The target is an HPr family phosphocarrier protein from Kallipyga: MVEKEITINNKMGLQSRAASNFVATAQHFDSDIYLEKNQVIFNGKSIMSLLSMSLSGGESVLVRCDGEDEEEALGAIEDYLNTGIHKL

The starting binder is a nanobody (VHH) of 114 residues: DVQLQESGGGLVQAGGSLRLSCAASGSIDSLYLVGWWRQAPGKEREFVARIRRSGVTKLADSVKGRFTISIDSAENTLALQMNRLKPEDTAVYYCFAIGGLLYWGQGTQVTVSS

Computed backbone of the complex, before any changes:
Amino acid sequence: MVEKEITINNKMGLQSRAASNFVATAQHFDSDIYLEKNQVIFNGKSIMSLLSMSLSGGESVLVRCDGEDEEEALGAIEDYLNTGIHKL
Amino acid sequence: DVQLQESGGGLVQAGGSLRLSCAASGSIDSLYLVGWWRQAPGKEREFVARIRRSGVTKLADSVKGRFTISIDSAENTLALQMNRLKPEDTAVYYCFAIGGLLYWGQGTQVTVSS
């Protein structure tokens, strides 16, 4: 299991297209992928779960990946949240 | 942005072989996951094979033992060696990668005749 706290820097946060692209990325990995905000756990492979999280720009989330490809999963998600999300 | 371009598709008889290649515009070794999906007419896209940045591979059950996925770092290409092809393998094959986003190629047609 690997984890990292990541601050969302895009203005709109993890909503709409940003959330759907997060899920699309996460679904390609075999690892379990979770986000934790304010002690609540959200499923990173579920669009409905992510939309319910209401993560806004400037907020932080703990990303947790657990599985055989956990390192690649966390790396891809971090790269998405820091860089790729701004290219949408 | 990473651009992906497939090549090597074509028409082959059942039992034959084809080798697909996918050229990437950026360093393929920096991508977290690269692979192949396919879509037969009237069907959903289905997973074929992937290779992680660590080098670990995964293949769909329907192609295990027949297909091999590899990276050629010198040529900066992803390859799919397809052996013992069946008519059921007929599809458009898409190269796919995960970097900071998901990237897809345009597809290459593979047709396996009886």

The site is mostly helical. On the target, His28 and Phe29 offer rings to pack against, Asp30, Glu68, Asp69 and Glu72 form an acidic patch, and a stretch from Gly75 to Leu88 completes the surface. Residues are numbered sequentially along each chain, not by an antibody scheme. All structures and binding changes here come from a computer model's assessment of each variant, and none has been measured.

Trial 1 makes two CDR3 substitutions, G100R+L102N, in the starting design, which is the first baseline. Binder Gly100 only grazes target Asp79, Tyr80 and Gly84, while Leu102 rests on target His28. The pair is predicted to bind more weakly and is dropped. Arg100 reaches target Thr83 but sits near the positive Lys87, and Asn102 merely brushes Ala24 and Thr25. Charge repulsion or lost packing could be responsible.

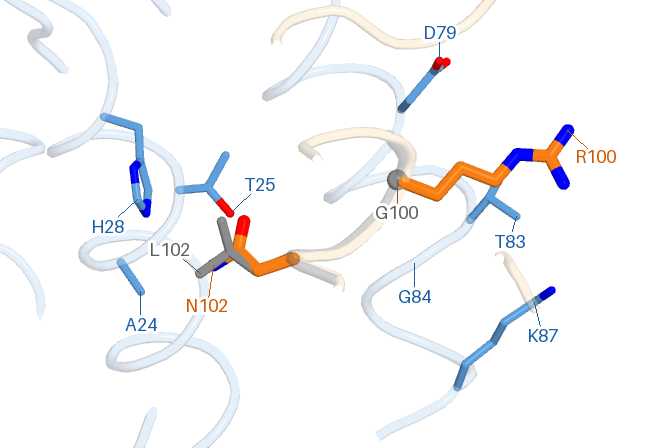
G100R+L102N near target His28, Thr83 and Lys87, with old side chains gray, new ones orange and target residues blue. Throughout, dashed lines are the polar contacts of just the one model drawn; the discussion ignores those that don't recur across predictions.

Trial 2 is Y32N, in CDR1. The tyrosine lies across target Glu72, Gly75, Ala76 and Asp79, hydrogen bonding to Asp79 and the Gly75 backbone. By the model, the variant is far less likely to bind. No reliable pose emerges, but asparagine is probably too short to cover the same stretch of helix.

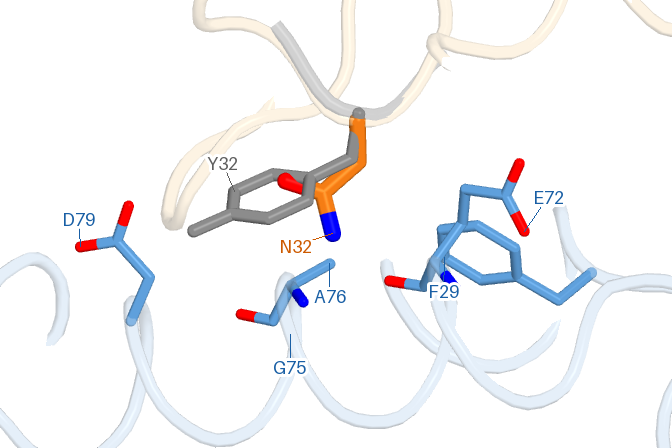
Y32N laid onto the baseline's pose, near target Gly75, Ala76 and Asp79.

Trial 3, Y32I, exchanges the same helix-covering tyrosine for a branched hydrocarbon. Predicted binding is much weaker. The model cannot place this variant with confidence, which suggests that hydrophobicity alone does not replace the ring and its hydrogen bonds.

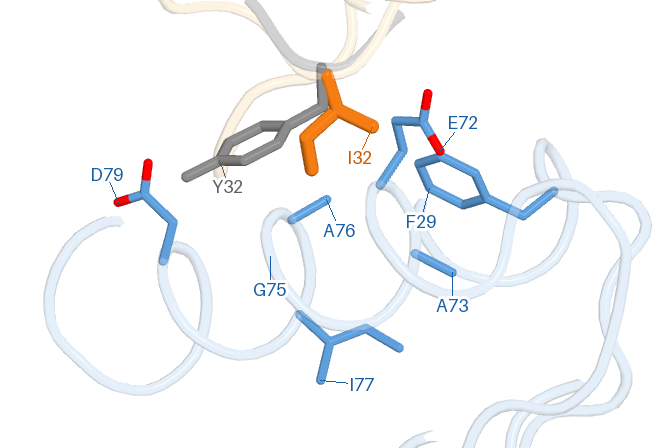
Y32I laid onto the baseline's pose, beside target Glu72, Gly75, Ala76 and Asp79.

Trial 4 moves to CDR2 with R53K+S54V. Binder Arg53 scarcely meets target Glu72, whereas Ser54 hydrogen bonds to it through both backbone and side chain. The variant is predicted to bind more tightly and becomes the baseline. Val54 keeps the backbone bond and packs against Glu72, while Lys53 stays marginal. Valine may suit the glutamate's nonpolar stem, although the two substitutions cannot be credited separately.

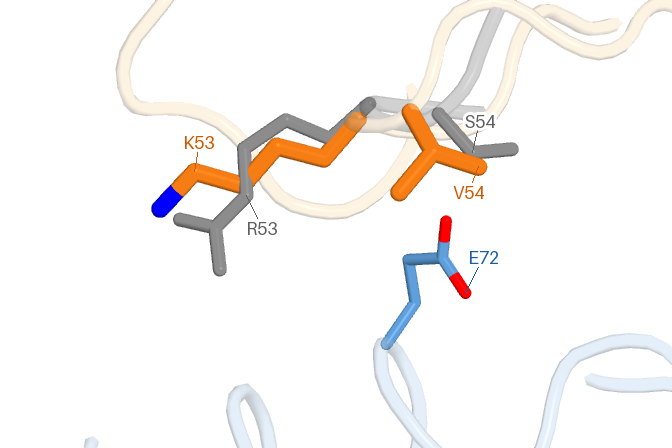
R53K+S54V beside target Glu72.

Trial 5, G100A, adds a methyl group in CDR3, where glycine skims target Ala76, Asp79, Tyr80 and Gly84. The model finds binding more likely, so Ala100 is carried forward. It packs against target Thr83, although binder Leu101 loses touch with target Leu88. Alanine plausibly fills a small gap, and it may also make the loop less flexible.

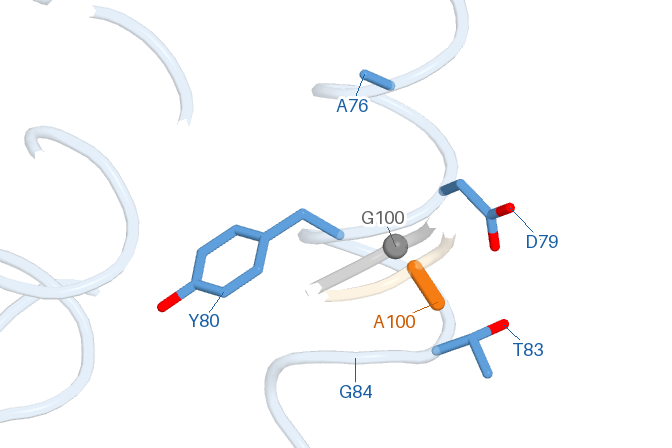
G100A among target Asp79, Tyr80, Thr83 and Gly84.

Trial 6 is L102Y, at a leucine that now contacts target Ala24 as well as His28. The variant is predicted to bind far more weakly, and leucine stays. With no dependable pose to inspect, one can only suppose that the longer, rigid tyrosine fits poorly against this helix.

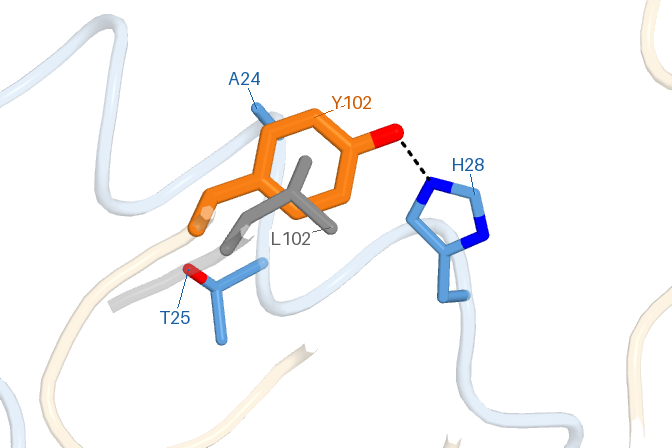
L102Y next to target Ala24, Thr25 and His28.

Trial 7, R50H, replaces a CDR2 arginine that forms salt bridges with target Asp30 and Asp69. Predicted binding is about unchanged, and the baseline keeps arginine. His50 makes neither bridge and only grazes target His28, while binder Ala100 gains contact with target Asp79. The bridges may be worth little overall, as often happens when water competes for charged groups.

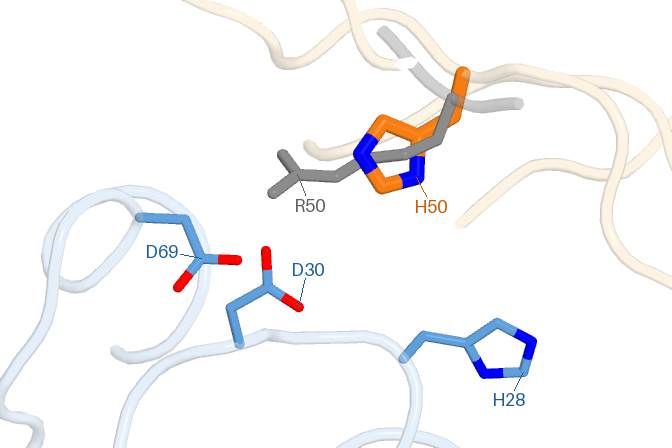
R50H with target His28, Asp30 and Asp69.

Trial 8 combines CDR1 and CDR3 substitutions in L33F+F96I. Binder Leu33 sits against target His28 and Phe29, and binder Phe96 also leans on His28. The model rates the pair far less likely to bind, and neither is kept. It gives no trustworthy pose. Adding bulk at one position and removing it at the other may spoil the fit around His28, but either change could dominate.

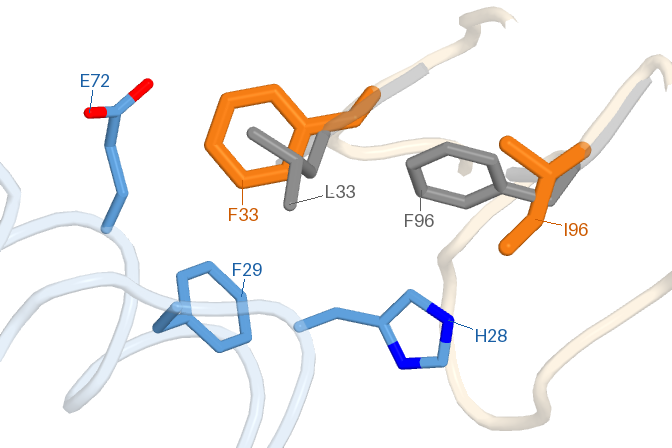
L33F+F96I near target His28, Phe29 and Glu72.

Trial 9 is L31F+R52S. In CDR1, Leu31 has no consistent target contact. In CDR2, Arg52 lies along target Asp69 and Glu72, forms a salt bridge with Glu72 and hydrogen bonds to the Glu68 backbone. Predicted binding holds roughly level, leaving the baseline as it is. Phe31 remains unengaged, and Ser52 retains only packing with Glu72. Several neighboring contacts to the acidic patch disappear, while framework Trp37 gains a hydrogen bond to target His28. The contacts do not readily explain why these losses cost so little.

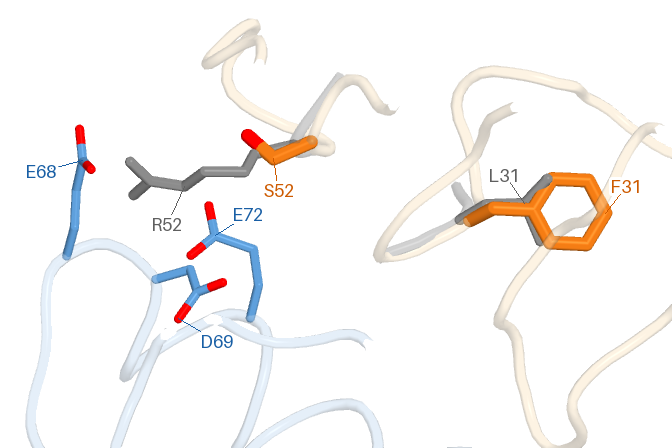
L31F+R52S with target Glu68, Asp69 and Glu72.

Trial 10, A100I+L102K, alters the alanine touching target Thr83 and the leucine touching Ala24 and His28. The variant is predicted to bind much more weakly and is set aside. Its placement is uncertain. Isoleucine might crowd a small space, or lysine might put a charge where nonpolar packing is preferred.

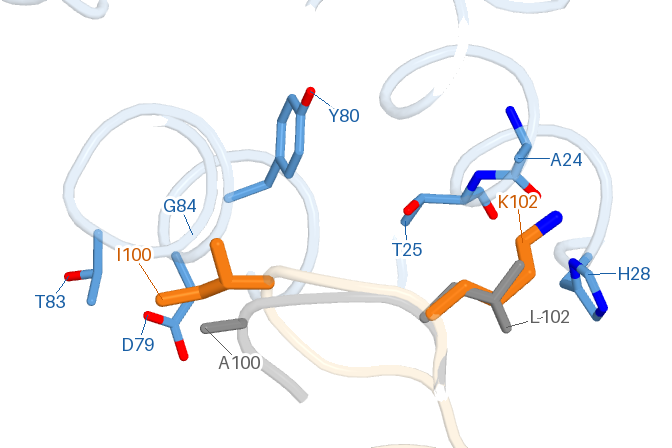
A100I+L102K laid onto the baseline's pose, near target Ala24, His28 and Thr83.

Trial 11, Y32R, puts a positive side chain where tyrosine covers the target helix and bonds to Asp79. Binding is far less likely, by the model. Arg32 does form a salt bridge with Asp79 and keeps the Gly75 and Ala76 contacts, but it no longer packs against Glu72. Binder Leu33, Arg52 and Val54 also lose contacts. A flexible chain apparently supports the surrounding interface less well than the flat ring, even with a complementary charge.

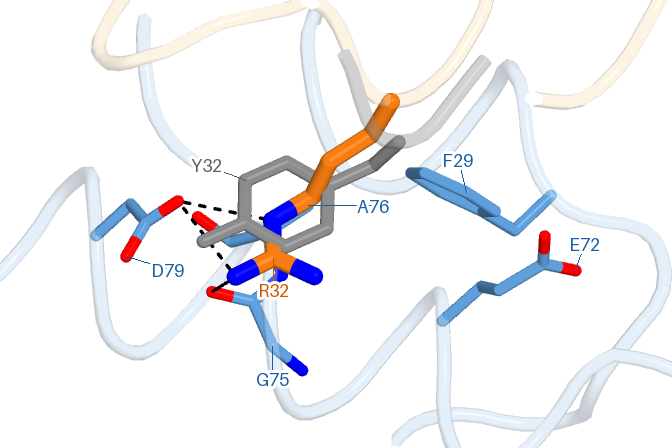
Y32R beside target Glu72, Gly75, Ala76 and Asp79.

Trial 12, Y32F, removes just the hydroxyl from the tyrosine that bonds to target Gly75 and Asp79. The variant is predicted to bind far more weakly, so tyrosine remains. No convincing pose is found. Since the ring is still present, the result points to the hydroxyl's hydrogen bonding as an important part of this contact.

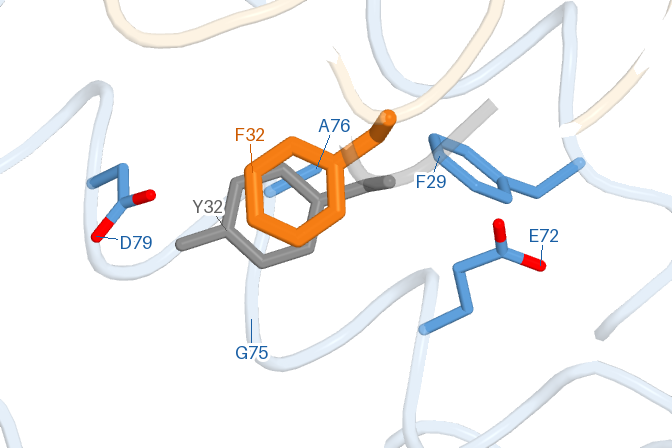
Y32F near target Gly75, Ala76 and Asp79.

Trial 13, R50K, shortens the side chain that bridges to target Asp30 and Asp69 while preserving its charge. Tighter binding is predicted, and Lys50 joins the baseline. It keeps the Asp30 bridge, gives up Asp69 and adds a hydrogen bond to the target's His28 backbone. Binder Leu101 also regains target Leu88. Because histidine did about as well as arginine, the gain probably reflects where lysine places its amino group more than charge alone.

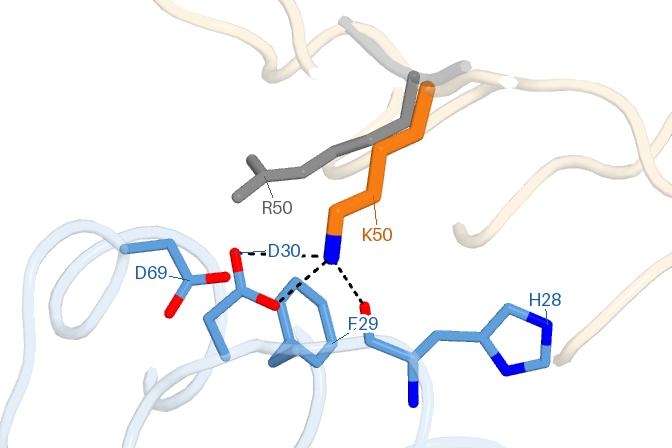
R50K among target His28, Phe29, Asp30 and Asp69.

Trial 14 is R52H, at the arginine engaging target Glu68, Asp69 and Glu72. The model considers this variant much less likely to bind, and arginine stays. His52 packs against target Phe29, Asp69 and Glu72 and hydrogen bonds to Asp69, but the Glu72 salt bridge and Glu68 bond are gone. Serine lost those too in trial 9, with little net effect, so an awkward fit of the ring may matter more.

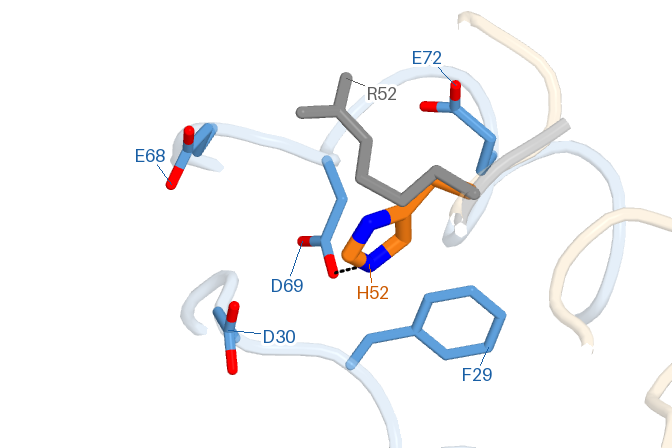
R52H with target Phe29, Glu68, Asp69 and Glu72.

Trial 15, L33K, introduces a charge where leucine meets target His28 and Phe29. Predicted binding weakens sharply, and the substitution is dropped. Lys33 still touches Phe29, bridges to target Asp69 and bonds to the His28 backbone. Meanwhile, binder Lys50 loses its own bond to that backbone, and binder Ile98 leaves target Thr25. The lysines may be competing, and partly burying a charge may cost more than the new bonds repay.

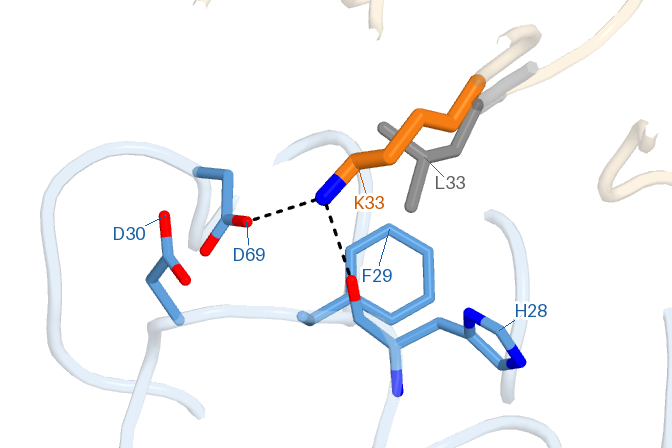
L33K beside target His28, Phe29, Asp30 and Asp69.

Trial 16, L102F, places an aromatic ring where leucine contacts target Ala24 and His28. The variant is predicted to bind far more weakly and is not kept. Phe102 holds on to His28 alone, while binder Ile98 and Leu101 lose target Thr25 and Leu88, respectively. Together with the tyrosine result, this suggests that a ring here disturbs how CDR3 sits.

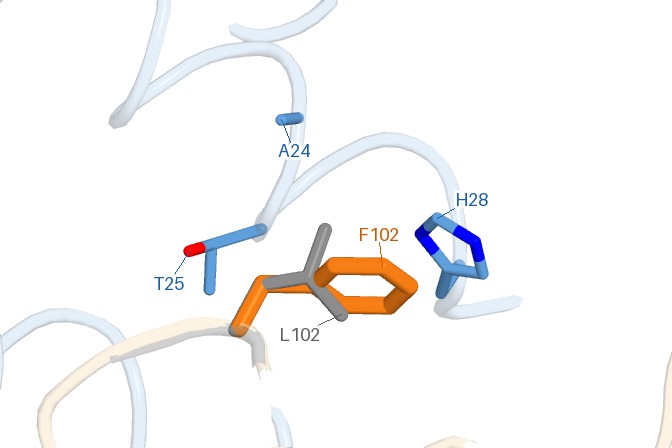
L102F next to target Ala24, Thr25 and His28.

Trial 17 is K53N+A100G. Binder Lys53 lightly brushes target Glu72, and Ala100 rests on target Thr83. By the model, binding becomes far less likely, so the baseline stands. Asn53 makes no lasting contact, Gly100 loses the Thr83 packing, and binder Val54 lets go of Glu72. Undoing trial 5 probably explains part of the decline, and a disturbed CDR2 may add to it.

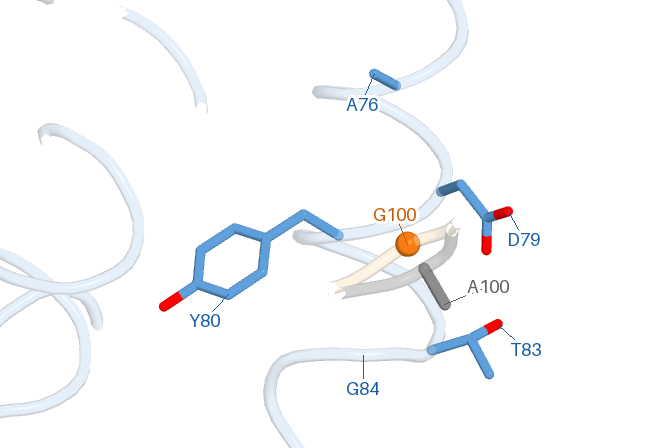
The A100G substitution among target Asp79, Tyr80, Thr83 and Gly84.

Trial 18, L33E, swaps the leucine against target His28 and Phe29 for an acid. The variant is predicted to bind much more weakly and is discarded. The model settles on no reliable pose. Glutamate would likely sacrifice nonpolar packing while bringing negative charge close to target Asp69.

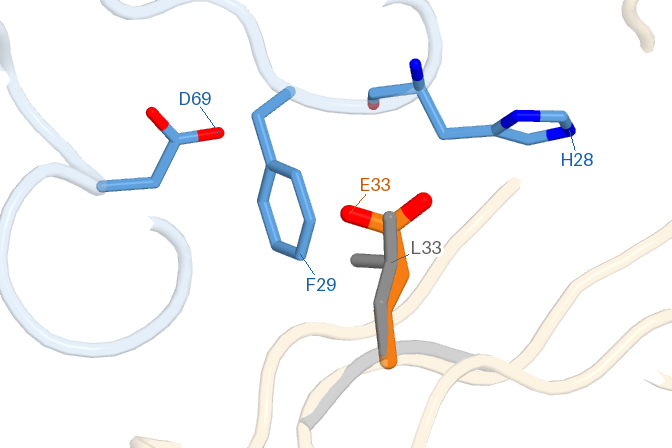
L33E laid onto the baseline's pose, near target His28, Phe29 and Asp69.

The best design carries R50K+R53K+S54V+G100A. It has a confidently modelled interface and is predicted to bind far more tightly than the starting nanobody. Its sequence is: DVQLQESGGGLVQAGGSLRLSCAASGSIDSLYLVGWWRQAPGKEREFVAKIRKVGVTKLADSVKGRFTISIDSAENTLALQMNRLKPEDTAVYYCFAIGALLYWGQGTQVTVSS

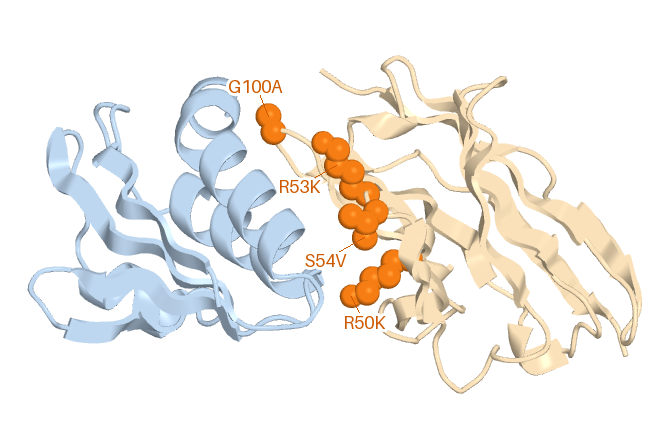
The final complex, with the target pale blue, the binder pale orange and side chains that differ from the start as orange spheres.

The predictions favor a binder with tyrosine at position 32, laying its ring over target Gly75 and Ala76 and hydrogen bonding to Gly75 and Asp79. They also favor leucines at 33 and 102, which surround target His28 together with binder Trp37, Phe96 and Ile98. A small alanine at 100 suits target Thr83, beside binder Leu101, which covers target Tyr80, Gly84, Lys87 and Leu88. The roles of positions 37, 96, 98 and 101 rest on modelled contacts, since none is varied alone.

Toward the acidic patch, the model prefers lysine at 50, reaching target Asp30 and the His28 backbone, and valine at 54, tested together with lysine at 53. Arginine at 52 is a sound choice, though serine is tolerated alongside L31F. The predictions argue against replacing Tyr32, placing either charge at 33, using histidine at 52 or putting an aromatic ring at 102. Large residues at 100 are also suspect, though they appear only in paired substitutions. At positions 32 and 33, a new salt bridge does not make up, in the model, for losing a side chain that fits.